Designing a minibinder for a DUF1934 protein

The target is a DUF1934 domain-containing protein from Bacillota. Its site is made largely of β-strands, with an exposed strand edge, a hydrophobic surface and flanking loops, some of them acidic.

Target sequence: MQENYLISIIGRQNVDGELGEVRVTTVGDYIKKNGKQYIVYKEYDENQTRPRTSILKVEKDKMTMIRGDDDRTRLILENGKRHLCQYDTGFGTMTIGVFTQSLLNELHEKGGVLKASYTLDVNANLSSYNEIAISVKETGLKQNEQEEQALKTKKPIRLKARIRQAPGEQNEEPAGQ

Starting binder, 70 residues: NKNRRTIYTIRIKRKFLEKLMEVIREAFKEEFKGRDEKLVYEEVKKAAIKMFAYFNPPYGFDEEDVEIYN

A model of the two together, with the target as the first chain:
Amino acid sequence: MQENYLISIIGRQNVDGELGEVRVTTVGDYIKKNGKQYIVYKEYDENQTRPRTSILKVEKDKMTMIRGDDDRTRLILENGKRHLCQYDTGFGTMTIGVFTQSLLNELHEKGGVLKASYTLDVNANLSSYNEIAISVKETGLKQNEQEEQALKTKKPIRLKARIRQAPGEQNEEPAGQ
Amino acid sequence: NKNRRTIYTIRIKRKFLEKLMEVIREAFKEEFKGRDEKLVYEEVKKAAIKMFAYFNPPYGFDEEDVEIYN
Repeated sequence: MQENYLISIIGRQNVDGELGEVRVTTVGDYIKKNGKQYIVYKEYDENQTRPRTSILKVEKDKMTMIRGDDDRTRLILENGKRHLCQYDTGFGTMTIGVFTQSLLNELHEKGGVLKASYTLDVNANLSSYNEIAISVKETGLKQNEQEEQALKTKKPIRLKARIRQAPGEQNEEPAGQ
Repeated sequence: NKNRRTIYTIRIKRKFLEKLMEVIREAFKEEFKGRDEKLVYEEVKKAAIKMFAYFNPPYGFDEEDVEIYN
């Protein structure tokens, strides 16, 4: 895993006017294979012994979120279609319906943007309106190359590029709003 | 600090969180019978936040990444 890409994710949910938002900025890989795109990143917790790997598998009209789960727990956003996702709450399993109203795939060779809007029906009792925007951008420096450069030079600090990957990138605010 | 490669920001309106918590409490009410009400409240709150975060793809966060607001 080369981690040469900056990945930014913004998720927004709305239930009857009550709002929630998740923002994630991380580094990872962007892989193009057989006409599909894979956005791959790792998430670390405090114990750091086994990071979790998230894979966003992107097709023309479909994105599948794969997080080491079996097929029934995967979140599938497929344009114009409804899928069921099962979620383990720790108290038992909930069934969640996922209907995707729109999916705009503007990912290309060097990255880009993926946007979707979808409705979640939580255990048939609660409906939320959701939007997600995923941005993938090449960072310009490979982590392994940076580490290799440091090891080969007698003063690795001198070649250290000052990487200012500020949270959210300075031009990443929702400019379309 | 704890994960310089990943930055999480999670903001959730209290009323939204309370709606999620009620759905969980109702779905699994038999599991909560006879338990300490304060402990159940905290466990259900944590589960609701995790469920919210799961459906906005990432979930490698902790309490300091979460803001519940009015």

The binder's strand pairs with the target's edge from Leu19 to Thr25. Its two helices meet around target Phe91, and the second leads into a loop near target Arg67. All structures and outcomes here are computed, not measured, and come from comparing predicted interfaces. Each trial alters the working design, meaning the best variant so far.

Trial 1. What does Arg11→Asn do in the binder's strand? Result: The prediction is essentially unchanged, and Arg11 stays. Either residue hydrogen-bonds to target Glu21 backbone to backbone, which probably explains the tolerance. The binder shifts, gaining some contacts and losing others.

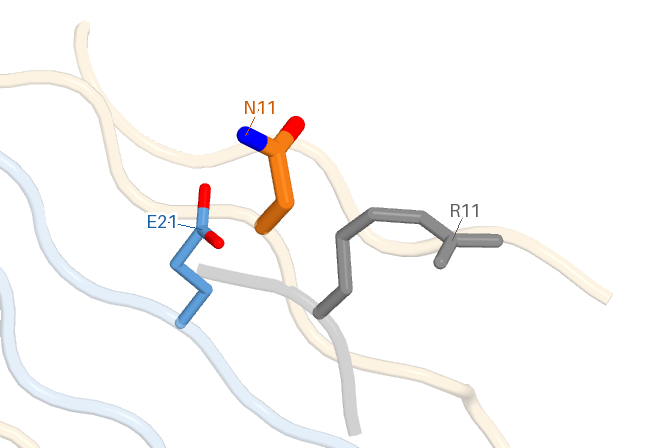
Arg11→Asn beside target Glu21, with the old side chain gray, the new one orange and the target's residues blue. Dashes in these pictures mark polar contacts in a single prediction; some don't hold up in repeat predictions, and the text doesn't count them.

Trial 2. Does shortening the next residue, Ile12→Val, matter? Result: The variant comes out level, and the swap is set aside. Isoleucine only grazes target Leu19 and Gly20, while valine rests against Gly20, a small adjustment with no evident benefit.

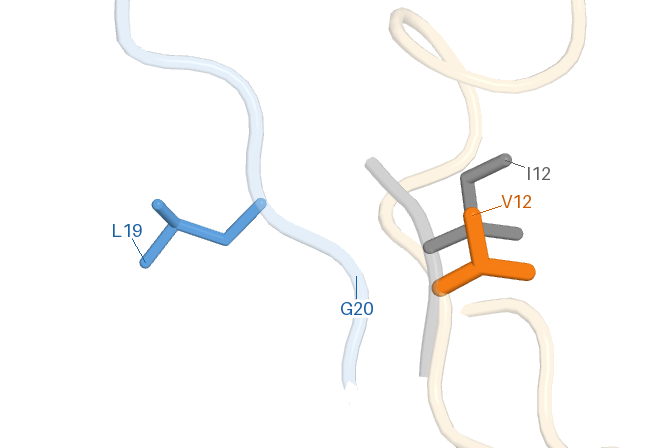
Ile12→Val with target Leu19 and Gly20.

Trial 3. What follows from Pro57→Gly, in the loop after the binder's second helix? Result: The swap is predicted to stabilize the complex and enters the working design. Proline's packing against target Ile9, Met65 and Ile132 disappears, but the backbone hydrogen bond to target Arg67 survives. Binder Lys13 gains a salt bridge to target Glu18, and binder Asn56 a hydrogen bond to target Asn130. Glycine's flexibility may let the rest of the binder settle more comfortably.

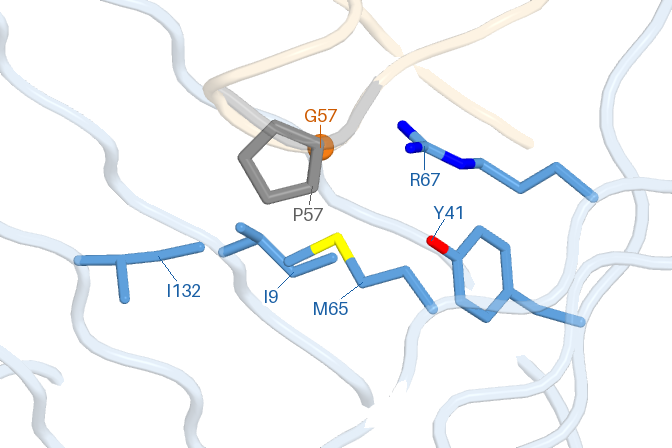
Pro57→Gly among target Ile9, Tyr41, Met65, Arg67 and Ile132.

Trial 4. How does Lys2→Thr fare near the binder's N-terminus? Result: It makes little difference to the prediction and is dropped. Lysine merely brushes target Gln48, and threonine finds no lasting partner, so this position seems peripheral.

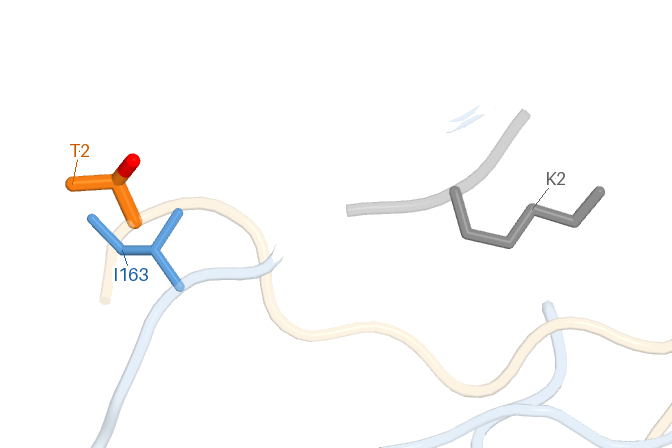
Lys2→Thr, with the old binder overlaid on the new pose and target Ile163 drawn.

Trial 5. What happens with Phe16→Leu in the binder's first helix? Result: The modelled interface improves, and Leu16 is carried forward. Leucine keeps the ring's contacts with target Val15, Glu18 and Leu19 but gives up Gln13 and Gly20. Binder Val23 now reaches target Met94, suggesting that a smaller hydrophobic side chain lets the helix seat better.

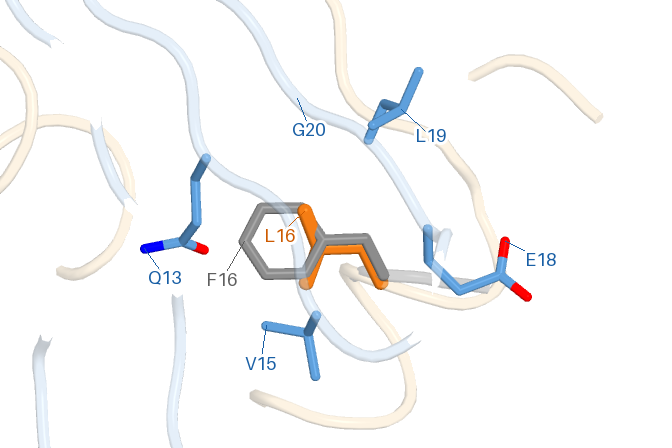
Phe16→Leu with target Gln13, Val15, Glu18, Leu19 and Gly20.

Trial 6. What does a negative charge, Tyr59→Glu, do in the binder's loop? Result: The prediction hardly moves, so Tyr59 remains. Glutamate preserves the backbone hydrogen bond to target Glu43 and the packing against target Arg52 and Arg67, and adds a salt bridge to Arg52. Such a bridge may only repay the cost of stripping water from the charges.

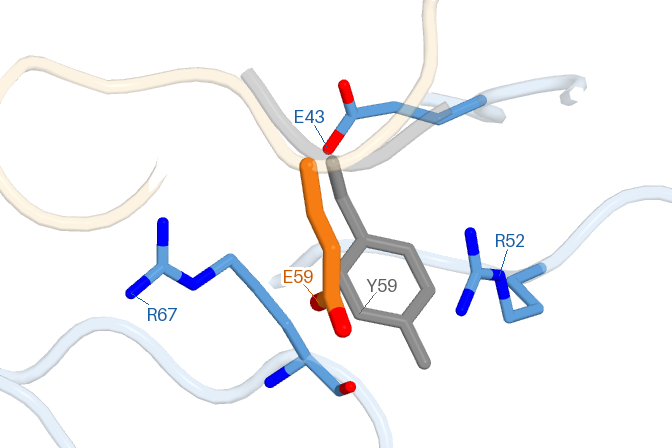
Tyr59→Glu near target Glu43, Arg52 and Arg67.

Trial 7. How does the same loop respond to Gly57→Trp? Result: This swap is predicted to destabilize the complex, and glycine stays. Tryptophan retains the backbone bond to target Arg67, lies against target Ile9, Tyr41, Leu56 and Met65, and hydrogen-bonds to Tyr41, but the binder shifts. Since proline and tryptophan both trail glycine, filling this space may compromise the overall fit.

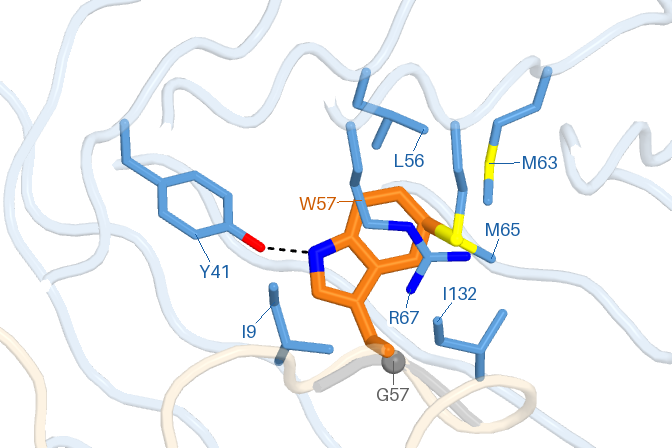
Gly57→Trp among target residues including Ile9, Tyr41, Leu56, Met65 and Arg67.

Trial 8. What comes of Arg5→Tyr, just before the binder's strand? Result: The two designs are about even, and arginine is retained. The salt bridge to target Glu3 gives way to glancing contacts, including target Gln48, Leu151 and Lys154. Binder Ile7 gains packing against the latter two, which may compensate.

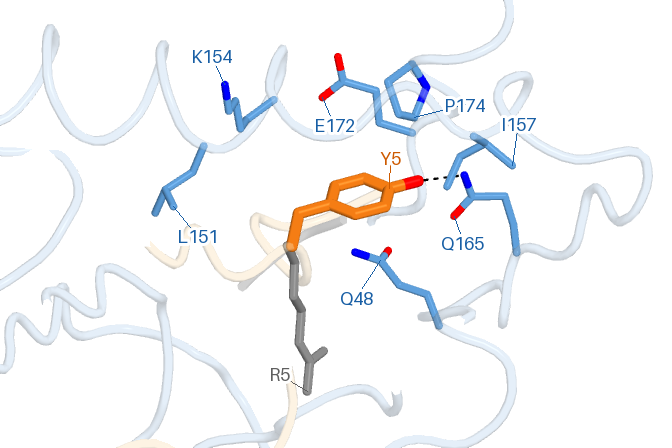
Arg5→Tyr with target residues including Gln48, Leu151 and Lys154.

Trial 9. Does moving a side-chain branch, Ile24→Leu, affect the first helix's fit? Result: The modelled interface holds steady, and Ile24 stays. Contact passes from target Phe91 to Thr89 in the same loop, apparently an even trade.

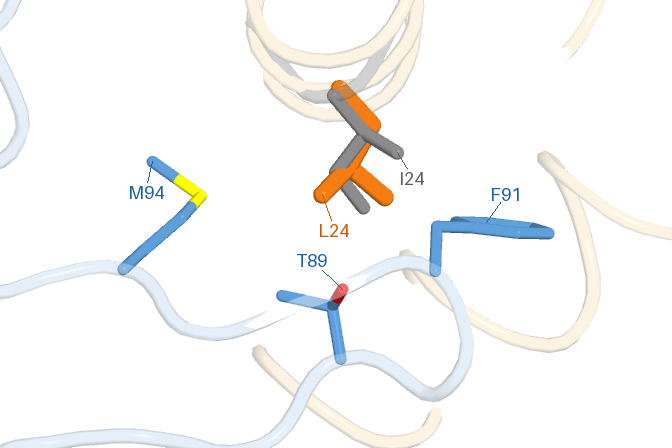
Ile24→Leu beside target Thr89, Phe91 and Met94.

Trial 10. What is the combined effect of Thr9→Trp/Leu16→Trp/Phe32→His/Asn56→Trp? Result: The modelled interface deteriorates, and none is kept. Trp9 preserves the strand pairing and adds packing against target Glu21 and Arg23. Trp16 reaches target Gln13 and Leu126 but leaves Leu19, while His32 still meets target Phe91. Trp56 trades contact with target Gly11 and Val22, and the hydrogen bond to Asn130, for packing against Gln13, Asn130 and Ile132. The binder moves, perhaps to accommodate the bulk, but no single swap can be blamed.

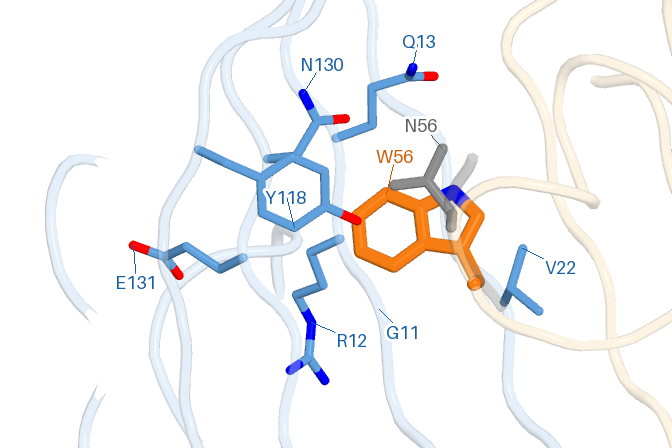
Asn56→Trp among target residues including Gly11, Gln13, Val22 and Asn130.

Trial 11. Where does Asn1→Leu/Arg5→Lys/Phe32→Leu/Tyr59→Arg lead? Result: It roughly ties with the working design, which stands. Leu1 scarcely reaches the target, Lys5 preserves the salt bridge to target Glu3, and Leu32 stays against target Phe91. Arg59 adds a hydrogen bond to the backbone of target Arg67 but brings positive charge near target Arg52. Gains and losses may cancel, or each may be small.

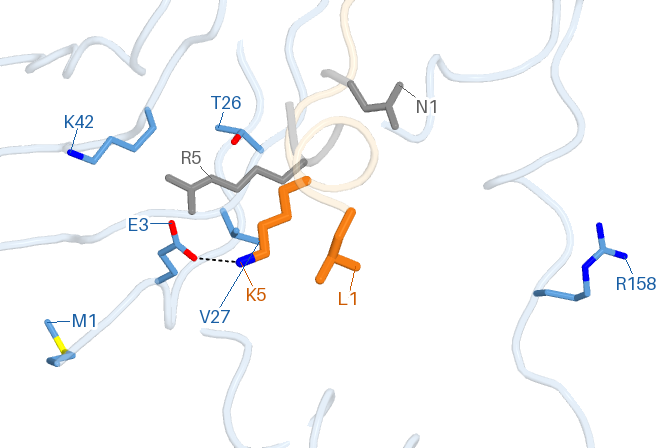
Arg5→Lys and Asn1→Leu with target residues including Glu3, Thr26 and Val27.

Trial 12. What about Asn56→Leu/Pro58→Ala/Tyr59→Glu/Asp62→Glu, at the second helix's end and beyond? Result: The set comes out ahead in the prediction and joins the working design. Leu56 keeps contact with target Gly11 and Val22, adds Arg12, and lies against Asn130 without the former hydrogen bond. Ala58 largely withdraws from target Val22 and Val24, as does Glu59 from target Glu43, Arg52 and Arg67. Glu62 hydrogen-bonds to the backbone of target Glu46, despite the nearby negative charges of Asp45 and Glu46. Elsewhere, binder Leu20 gains contact with target Leu126. These mixed changes do not clearly explain the gain.

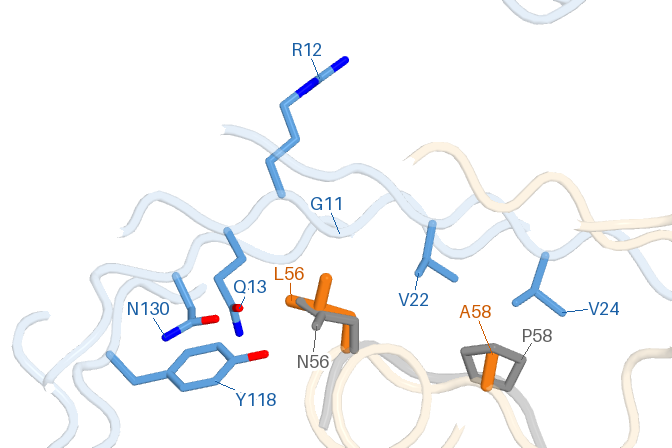
Asn56→Leu and Pro58→Ala with target residues including Gly11, Arg12, Val22, Val24 and Asn130.

Trial 13. What does removing a charge from the first helix, Lys19→Val, do? Result: Predicted stability is much the same, and lysine stays. The salt bridge to target Asp16 is lost, and valine only skims target Val15 and Leu126. That bridge therefore seems to contribute little.

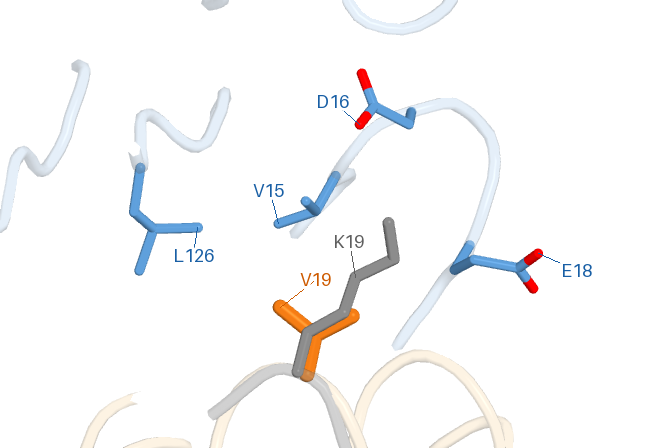
Lys19→Val near target Val15, Asp16, Glu18 and Leu126.

Trial 14. How does Glu31→Ser fare farther along that helix? Result: No clear difference emerges, so the swap is left out. Both side chains sit at the fringe of target Phe91, with little contact to gain or lose.

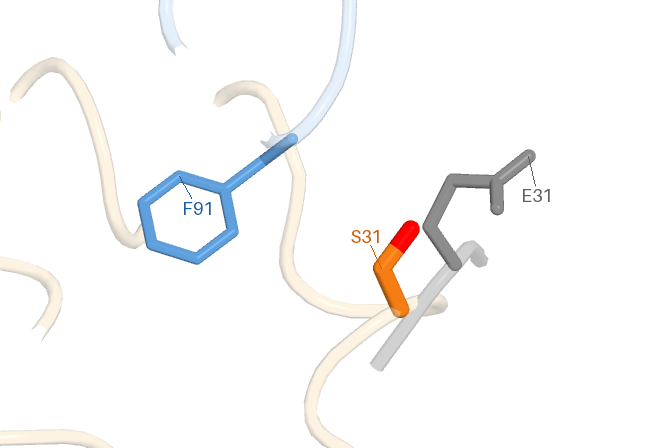
Glu31→Ser beside target Phe91.

Trial 15. What happens when Leu56→Asn restores the binder's earlier residue? Result: The prediction stays about level, and Leu56 remains. Asparagine still contacts target Gly11 and Val22, and hydrogen-bonds to target Gln13, Asn130 and the Arg12 backbone. Polar bonding appears to serve as well as leucine's packing, suggesting that the gain in trial 12 does not depend on leucine.

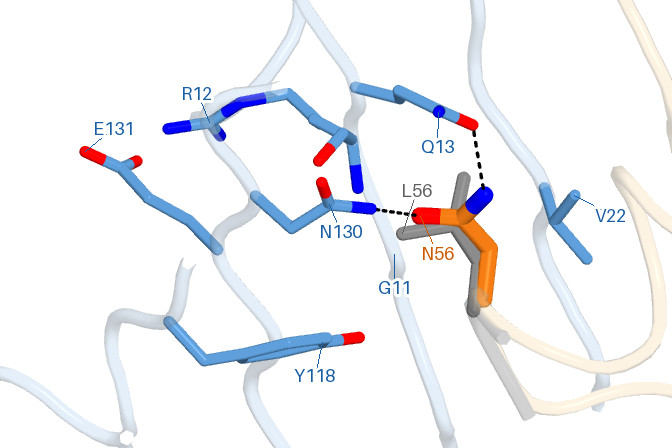
Leu56→Asn among target residues including Gly11, Arg12, Gln13, Val22 and Asn130.

The best design overall is that of trial 12, carrying Phe16→Leu/Asn56→Leu/Pro57→Gly/Pro58→Ala/Tyr59→Glu/Asp62→Glu. It comes out far ahead of the start in the prediction, and its interface is modelled with confidence.

Final sequence: NKNRRTIYTIRIKRKLLEKLMEVIREAFKEEFKGRDEKLVYEEVKKAAIKMFAYFLGAEGFEEEDVEIYN

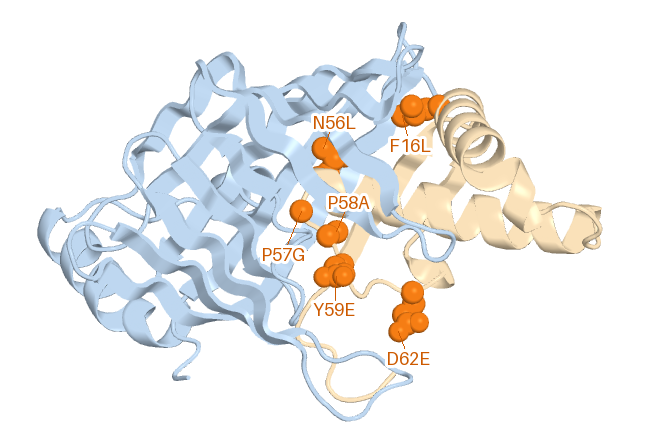
The final complex, with the target pale blue, the binder pale orange and side chains that differ from the start as orange spheres.

The predictions favor a binder whose strand pairs with the target's edge through the backbones of positions 7, 9, 11 and 13, supported by hydrophobic helix faces. Binder Ile24, Phe28, Phe32, Val44 and Ala47 surround target Phe91. Binder Phe52 covers target Gly20 to Val22, while binder Met51, Tyr54 and Phe55 gather at target Tyr87. Most of these were never varied, so their roles are inferred from the modelled structure.

The clearest predicted preferences are for leucine at binder position 16 and glycine at 57. Position 56 accepts leucine or asparagine, and Ala58, Glu59 and Glu62 are supported only as a group. Individual salt bridges from positions 5, 19 and 59 appear to matter little. The predictions argue against proline or tryptophan at 57, and against the combination that loads positions 9, 16 and 56 with tryptophan alongside His32, even though large rings reach new parts of the target.